Scientist: The site on this Streptomyces HD domain-containing protein mixes greasy leucine, proline and tryptophan side chains with charged groups, many of them on loops. How does a 63-residue minibinder cover the first kind while satisfying the second?

The target sequence is MDAATLDWIAGNPPPAADLPPLPADDIAVLVPDSAWFTRPEQAEGLHGISHCARTSVLAFLLARVHDLDGPHTAALCTAAALHDCRRHNDRTDPEHGRRGADWFTEHAEDVLAVLGQDVPLALREEAASAIAVHNLPYDAFGPAQHTAYQRAPHLTDLLKAADCLDRYRLPLKRWWPDLTHLRVTVPDGMLPFAHSLVVHSERARLHGAGHRDALTHAVTTLTR

The starting binder is MLTLEQVREHLLNDPALKAEKNRVKGYDKVIEETTEQLVERVNAGTLAESLDYEFDPADVFGF

Co-folded model of the target and the binder:
């Protein structure tokens, strides 16, 4: 992200006054490996490591808000951490969810080992199903997407919500989160949190921090 | 420098965006608002000019 875009994002915060605190203790930071992406430009791009790792942080908070247990939280955050890694471009790529699901199913053991996550086999299938349809609107699901959705409706709804919240990285206000597209409740406090997560992590990236250090810094700043 | 007409025509002729027309309520309003915001940001120098490629329907329509 260039400095001019980031300055514009930072200058347009959503309302934050008098919001209840979020359950933000001990947030897990999951950073996908650059080798999981189709090429280096995608790993460092708009749907790359920074986006996927922030989406995993937001998914962790949503998991707590929605009272997910440890295994389901691990499944959700893992899915978020790699949900875009099989994109071919940052534009039209309607199949990247399905490719990501197939890729995760094939590489699950290595992915989980790198992320330090323990996800039971049944929940790996749910995570893959959520990844498979995360990128499509609910009203555009065909039979294959409905089948995948029915295997993991709650994880899918939470993944789509977490992905939606990182829309603050986008350069137009009309592209920012619109919660009316979602099927889960998002606490109002998550909007300014998601916006600040973009600002702090992307500033640290512009100042030369690695992906893990940049996101860890942003999370630490926001949870003090 | 981009004009409203240049951006509007580019978005209206984008095959991926056109494919969403029947599904998206208020399609014309979404295209107009997107056009206005892109032109404003580019001409203010806060966004780089970029009309060489297709836009992602997920970004434009919010899904």
């Amino acid at each position: 992200m260039d400095a001019a875009t980031l300055d514009w994002i930072a200058g347009n915060p959503p309302p934050a006054a008098d919001l209840p605190p979020l359950p933000a203790d001990d947030i897990a930071v999951l950073v996908p490996d650059s080798a999981w992406f189709t090429r280096p430009e995608q790993a460092e791009g708009l749907h790359g490591i920074s986006h996927c790792a922030r989406t995993s942080v937001l998914a962790f908070l949503l998991a707590r808000v929605h009272d997910l247990d440890g295994p389901h939280t691990a499944a959700l955050c893992t899915a978020a951490a790699l949900h875009d890694c099989r994109r071919h471009n940052d534009r039209t790529d309607p199949e990247h969810g399905r490719r990501g699901a197939d890729w995760f199913t094939e590489h699950a053991e290595d992915v989980l080992a790198v992320l330090g996550q323990d996800v039971p086999l049944a929940l790996r299938e749910e995570a893959a199903s959520a990844i498979a349809v995360h990128n499509l609107p609910y009203d555009a699901f065909g039979p294959a997407q409905h089948t995948a959705y029915q295997r993991a409706p709650h994880l899918t709804d939470l993944l789509k919500a977490a992905d939606c919240l990182d829309r603050y990285r986008l350069p137009l206000k009309r592209w920012w989160p619109d919660l009316t597209h979602l099927r889960v409740t998002v606490p109002d406090g998550m909007l300014p949190f998601a916006h600040s997560l973009v600002v702090h992590s992307e500033r640290a990236r512009l100042h030369g921090a690695g992906h893990r250090d940049a996101l860890t810094h942003a999370v630490t700043t926001l949870t003090r | 420098m981009l004009t409203l007409e240049q951006v509007r025509e580019h978005l209206l002729n984008d095959p991926a965006l056109k494919a969403e027309k029947n599904r998206v309520k208020g399609y014309d309003k979404v295209i107009e608002e997107t056009t206005e915001q892109l032109v404003e940001r580019v001409n203010a120098g806060t966004l780089a000019e970029s009309l060489d490629y297709e836009f992602d329907p997920a970004d434009v329509f919010g899904f």

Colleague: We can ask that of each variant, comparing it with the current lead, which is replaced only when beaten. All structures and binding changes here are computed, with nothing measured at the bench.

Scientist: Start with Thr34→Ser and Leu38→Met, in the binder's third helix. The threonine rests on target Trp175, the leucine on target Leu172.

Colleague: The pair comes out ahead in the prediction and becomes the current lead. Ser34 adds a hydrogen bond to Trp175, while Met38 spans Leu172 and Trp175. Fuller engagement of that ring may help, though neither substitution can take sole credit.

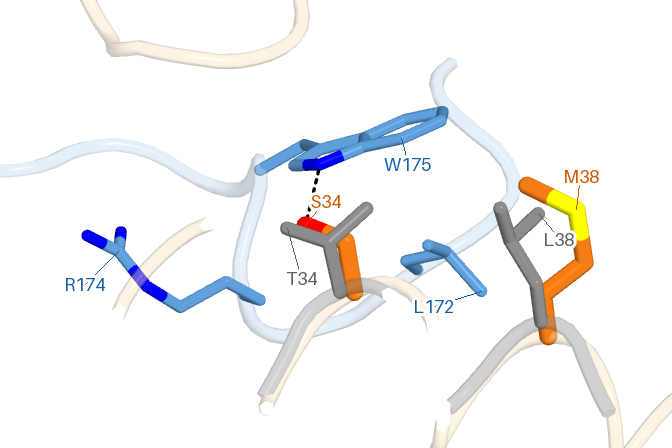
Thr34→Ser and Leu38→Met beside target Leu172 and Trp175, with old side chains gray, new ones orange and target residues blue. Throughout, dashed lines are the polar contacts of just the one model drawn; the text follows the consensus of the predictions, so the two can differ.

Scientist: What about Asp59→Leu, Val60→Ala and Phe61→Trp in the fourth helix? Asp59 hydrogen-bonds to target His47 and, through its backbone, Arg167, and touches Leu170. Val60 meets target Trp175, and Phe61 grazes His181.

Colleague: The predicted effect is strongly negative. No reliable binding arrangement emerges, so I can only suspect the loss of a polar anchor and of some packing.

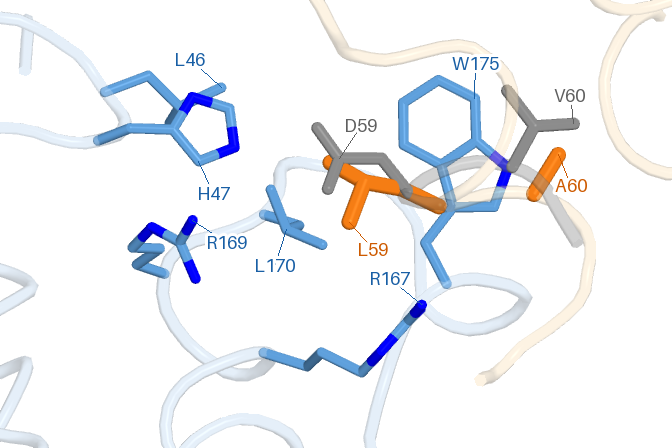
Asp59→Leu and Val60→Ala near target His47, Arg167, Leu170 and Trp175.

Scientist: And Gln37→Asn, Ala58→Glu and Asp59→Tyr? Gln37 lies against target Leu172 and Arg174 and hydrogen-bonds to the backbone of Lys173 and Arg174. The backbones of Ala58 and Asp59 bond to target Arg167.

Colleague: That falls far behind in the prediction. Tyr59 keeps the bond to target His47, but Asn37 seems too short for the backbone bonds, and Glu58 brings negative charge near target Asp163. Either could be costly.

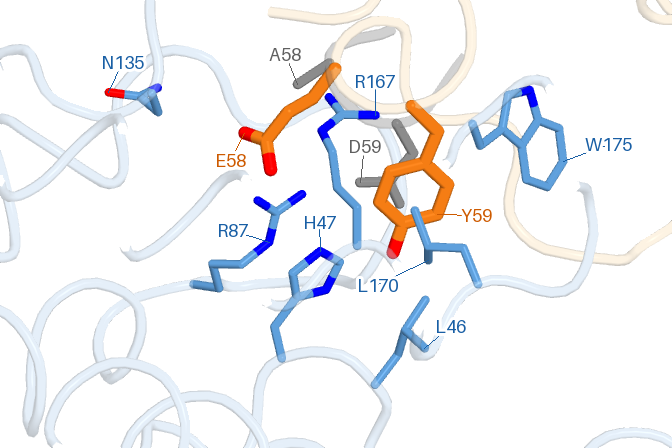
Asp59→Tyr and Ala58→Glu near target His47, Arg167, Leu170 and Trp175.

Scientist: Take Ala48→Leu, Tyr53→Trp, Phe55→Met and Gly62→Arg, all in binder loops. Phe55 sits on target Trp175. The others only brush the target, at Asp2, Pro171, and Arg167 and His181, respectively.

Colleague: The prediction puts it well behind. Met55 reaches target Leu46, Leu170 and Trp175, and Trp53 and Arg62 make backbone bonds, but binder Ser34 and Gln37 lose some packing. New contacts may come at the expense of the existing fit.

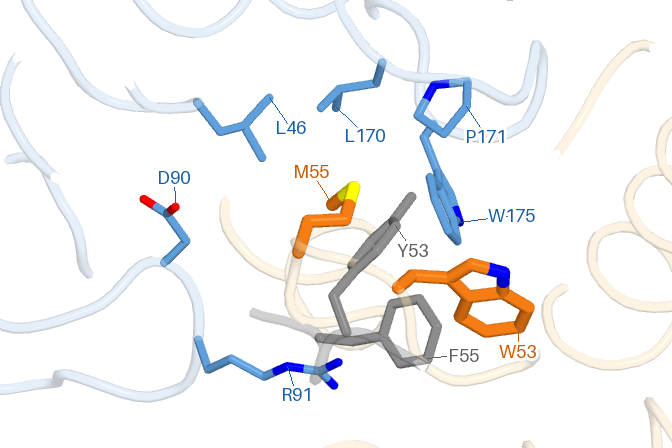
Phe55→Met and Tyr53→Trp near target Leu46, Arg91, Leu170 and Trp175.

Scientist: How about Glu33→Ala and Asp56→Asn? These binder acids form salt bridges with target Arg174 and Arg87, respectively.

Colleague: There is a large negative predicted effect. Ala33 hardly reaches Arg174, and Asn56 merely rests on target Arg91. Both bridges disappear, which suggests that pairing these arginines with acids matters.

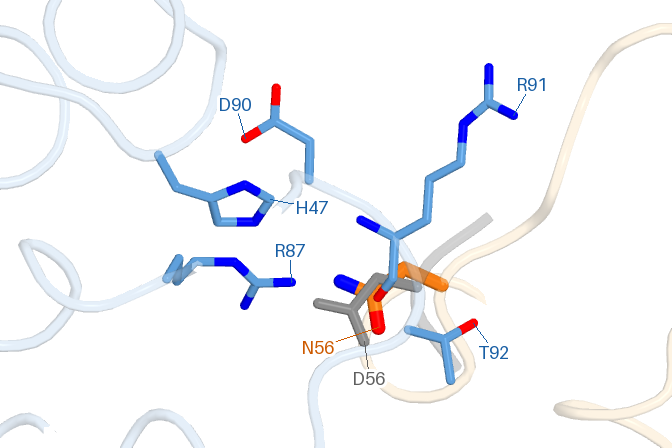
Asp56→Asn near target Arg87 and Arg91.

Scientist: Suppose Glu33→Gln, at that Arg174 bridge, comes with Arg41→His. Binder Arg41 lies on target Trp8 and hydrogen-bonds to the backbone of Pro171.

Colleague: It comes out behind in the prediction. His41 keeps both contacts and adds target Leu172, while Gln33 hydrogen-bonds to Arg174. A neutral amide may be a poor replacement for the charge, although the histidine could contribute too.

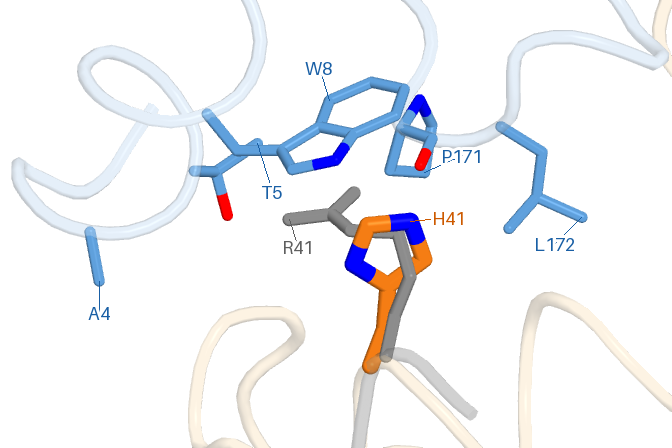
Arg41→His near target Trp8, Pro171 and Leu172.

Scientist: Then Gln37→Glu and Arg41→Lys? Both original side chains bond to the target backbone, between Pro171 and Arg174.

Colleague: Here the predicted effect is negative. Glu37 retains its backbone bonds, but Lys41 only packs, against target Trp8, Pro171 and Leu172. Keeping the positive charge doesn't preserve the Pro171 bond, perhaps because lysine lacks arginine's broad spread of donors.

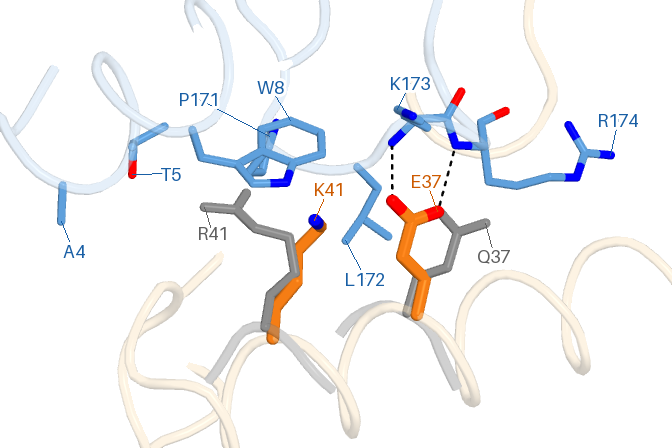
Gln37→Glu and Arg41→Lys beside target Trp8 and Pro171 through Arg174.

Scientist: Consider Gln37→Phe, at the same backbone site, with Glu54→Leu. Binder Glu54 forms a salt bridge with target Arg91.

Colleague: This variant trails far behind in the prediction. Phe37 lies against target Leu172 and Arg174, and Leu54 against Asp90 and Arg91. Neither side chain can hydrogen-bond, so they probably cover polar groups without satisfying them.

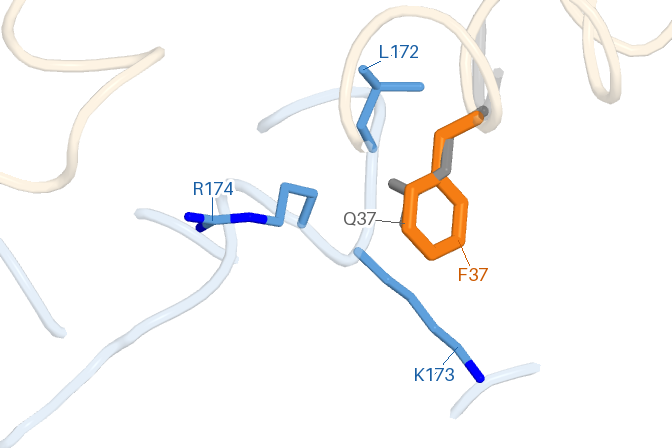
Gln37→Phe beside target Leu172, Lys173 and Arg174.

Scientist: What of Leu12→Glu and Met38→Ile? Leu12, in the binder's first helix, has no lasting target contact; Met38 touches target Leu172 and Trp175.

Colleague: The predicted effect is about neutral, so the current lead stays. Glu12 finds no partner, and Ile38 touches only Leu172. Methionine's reach to Trp175 therefore looks dispensable.

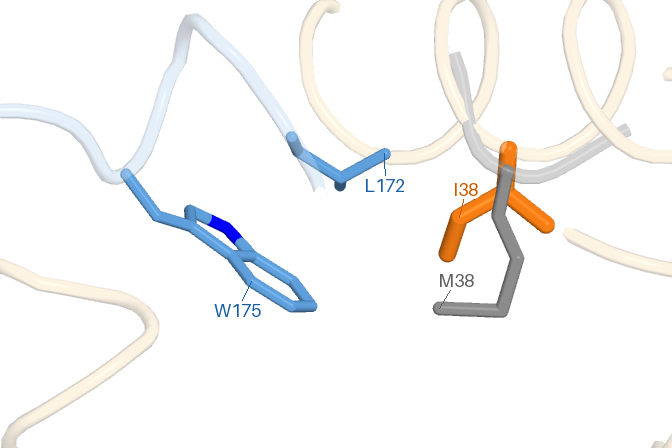
Met38→Ile beside target Leu172 and Trp175.

Scientist: And Val30→Trp, Ser34→Phe and Asp56→Glu? Val30 touches target Arg174, Ser34 bonds to Trp175, and Asp56 pairs with Arg87.

Colleague: The predicted effect is heavily negative, and the binder has no dependable placement. Two big rings might crowd the third helix's binding face, and the longer acid might fit poorly, but that is conjecture.

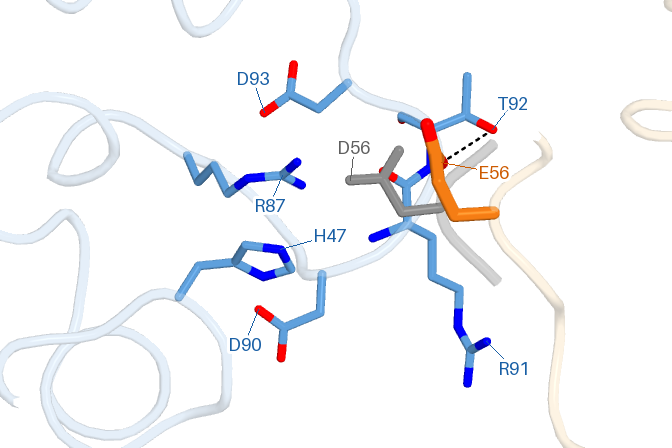
Asp56→Glu near target Arg87 and Arg91.

Scientist: Now Lys18→Arg, Glu49→Phe and Ala58→Ser. Only Ala58 has a consistent contact, its backbone bond to target Arg167.

Colleague: These come out ahead in the prediction and carry forward into the current lead. Ser58 keeps that bond, while Arg18 and Phe49 stay off the target. Binder Phe61 gains a backbone bond to target His181 and Phe63 reaches Leu136, but Asp59 loses its His47 bond. The tail may settle better, though the cause is unclear.

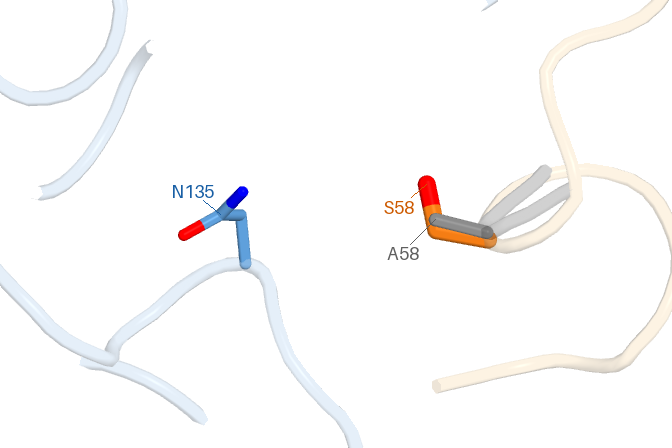
Ala58→Ser near target Asn135.

Scientist: What happens with Glu54→Arg, Asp59→Ser and Phe63→Leu? Glu54 pairs with target Arg91, Asp59 contacts Arg167 and Leu170, and Phe63 covers Leu136 and Pro137.

Colleague: It lands behind in the prediction. Ser59 preserves the contacts, but Arg54 sets a positive charge beside target Arg91, and Leu63 shifts to target Lys160 and Cys164. Repulsion and a displaced tail are both plausible causes.

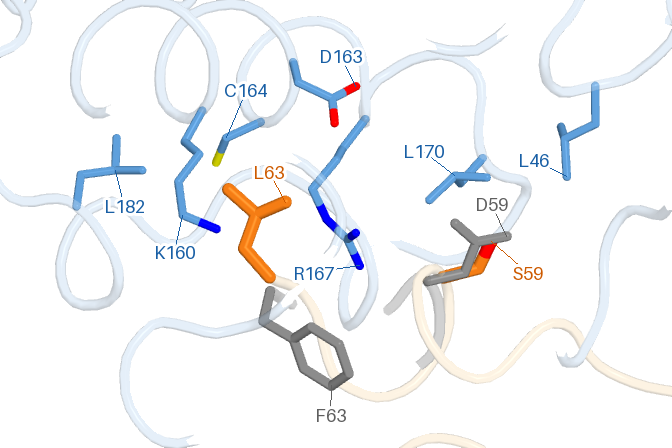
Phe63→Leu and Asp59→Ser near target Lys160, Cys164, Arg167 and Leu170.

Scientist: Take Gln37→Ala, Arg41→Gln and Glu54→Met together. That covers the two side chains bonding to the target backbone and the partner of target Arg91.

Colleague: The prediction leaves it far behind. Ala37 touches only target Leu172, Gln41 bonds to Lys173's backbone instead of Pro171's, and Met54 just leans on Arg91. Binder Asp14 picks up a bridge to Arg91, apparently too little to offset the lost polar contacts.

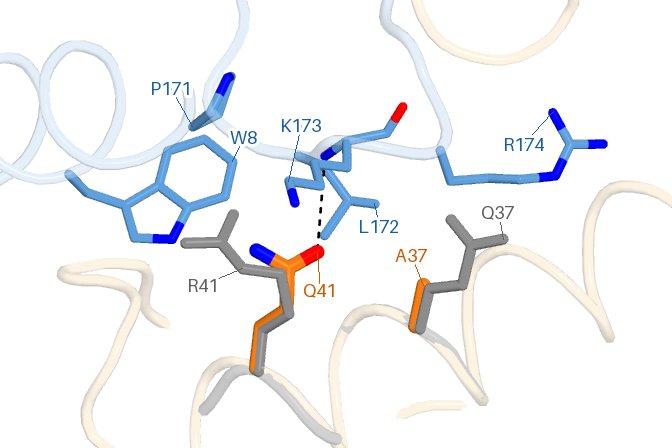
Arg41→Gln and Gln37→Ala near target Trp8 and Pro171 through Arg174, with the old binder laid onto the new pose.

Scientist: How do Arg41→Met, Glu54→Val and Asp59→Tyr fare? The originals bond to target Pro171, Arg91 and Arg167, respectively.

Colleague: Their predicted effect is sharply negative. Met41 and Val54 keep only packing. Tyr59 makes extensive contacts, including hydrogen bonds to target His47 and Arg169, yet binder Ser34 loses hold of target Trp175. The ring may disturb the fit, compounding the polar losses.

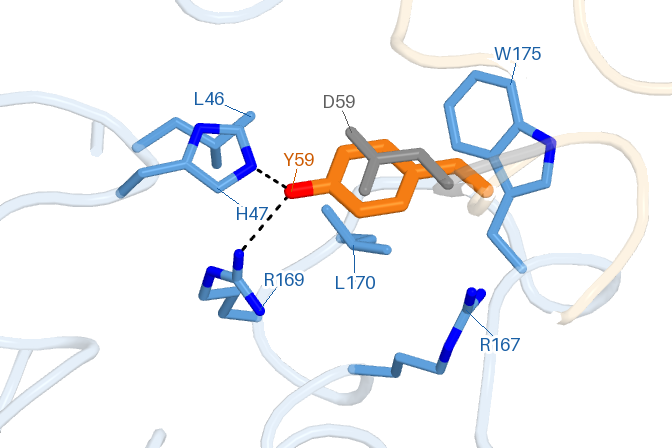
Asp59→Tyr among target Leu46, His47, Arg169, Leu170 and Trp175.

Scientist: And Arg23→Phe, Glu33→His, Gln37→Arg and Asp59→Glu? Arg23, in the binder's second helix, bridges to target Asp139 and touches Pro137 and Ala140. Glu33 and Gln37 hold target Arg174, and Asp59 meets Arg167 and Leu170.

Colleague: That comes out far behind in the prediction, with no trustworthy arrangement to inspect. Removing two salt bridges and placing an arginine near target Arg174 could explain it.

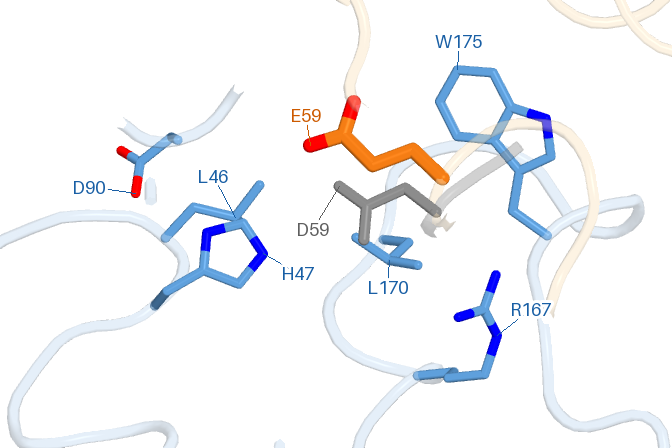
Asp59→Glu near target His47, Arg167 and Leu170, with the variant laid onto the earlier design's pose.

Scientist: What about Leu12→Lys, Glu20→Gln, Leu51→Phe and Tyr53→Asp? None of these binder residues consistently touches the target in the current lead.

Colleague: The predicted effect is positive, making this the current lead. The replacements also stay clear of the target, and some packing is lost elsewhere, including binder Gln37 on target Leu172. The contacts don't explain the gain; an effect on the binder's own fold is possible.

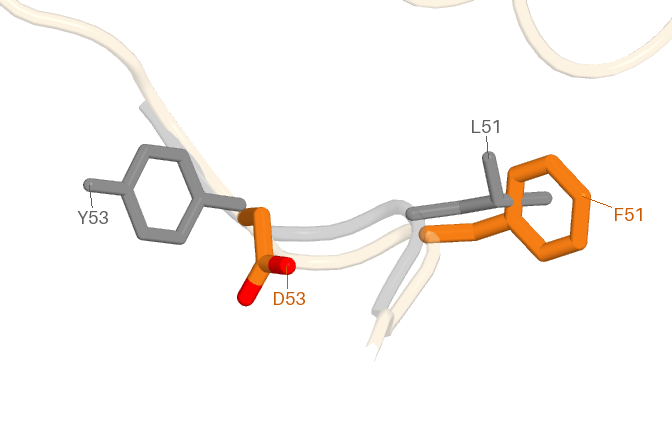
Tyr53→Asp and Leu51→Phe, with no target residue close enough to be drawn.

Scientist: Suppose Ser34→Thr, Met38→Leu and Ser58→Ala restore the starting residues there. Ser34 bonds to target Trp175, Met38 touches it and Leu172, and Ser58's backbone bonds to Arg167.

Colleague: The variant slips behind in the prediction. Ala58 keeps the backbone bond, but Thr34 lacks the bond to Trp175 and Leu38 touches only Leu172. Since isoleucine is tolerated at 38, I suspect the serines matter more, though nothing isolates them.

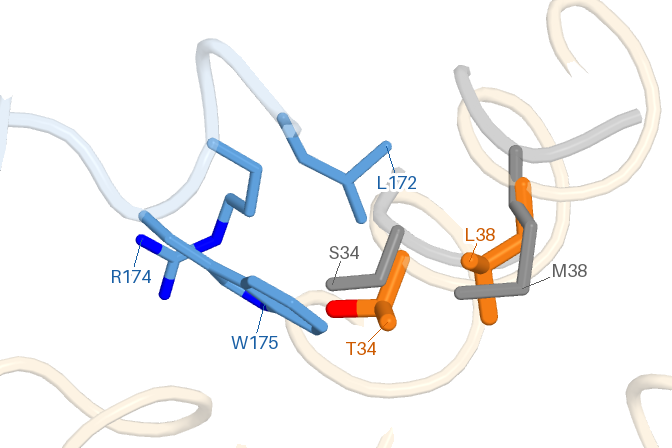
Ser34→Thr and Met38→Leu beside target Leu172 and Trp175.

Scientist: So which design is best overall?

Colleague: The one combining Leu12→Lys, Lys18→Arg, Glu20→Gln, Thr34→Ser, Leu38→Met, Glu49→Phe, Leu51→Phe, Tyr53→Asp and Ala58→Ser. It comes out far ahead of the start in the prediction, with a confidently modelled interface.

Its sequence is MLTLEQVREHLKNDPALRAQKNRVKGYDKVIEESTEQMVERVNAGTLAFSFDDEFDPSDVFGF

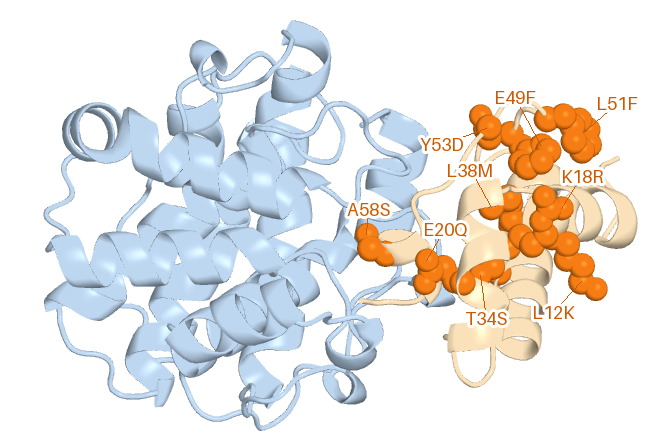
The whole final complex, with the target pale blue, the binder pale orange and side chains that differ from the start as orange spheres.

Scientist: What does this target want from a binder?

Colleague: The predictions favor matched charges: acids at binder positions 33, 54 and 56 for target Arg174, Arg91 and Arg87, and arginine at 23 for target Asp139. They also favor side chains that hydrogen-bond to the target backbone from Pro171 to Arg174, as binder Gln37 and Arg41 do.

Around target Trp175, the favored binder has a small hydroxyl at 34 and hydrophobic packing from Phe55 and Val60, with methionine or isoleucine at 38 covering target Leu172. Compact Ser58 and Asp59 present their backbones to target Arg167, and Phe63 rests on target Pro137.

Avoid trading those polar partners for greasy side chains, putting like charges together, or adding bulk at 30, 34 and 59. Every variant changes several residues, so these are inferences about predicted binding, and whether any design really binds remains unknown.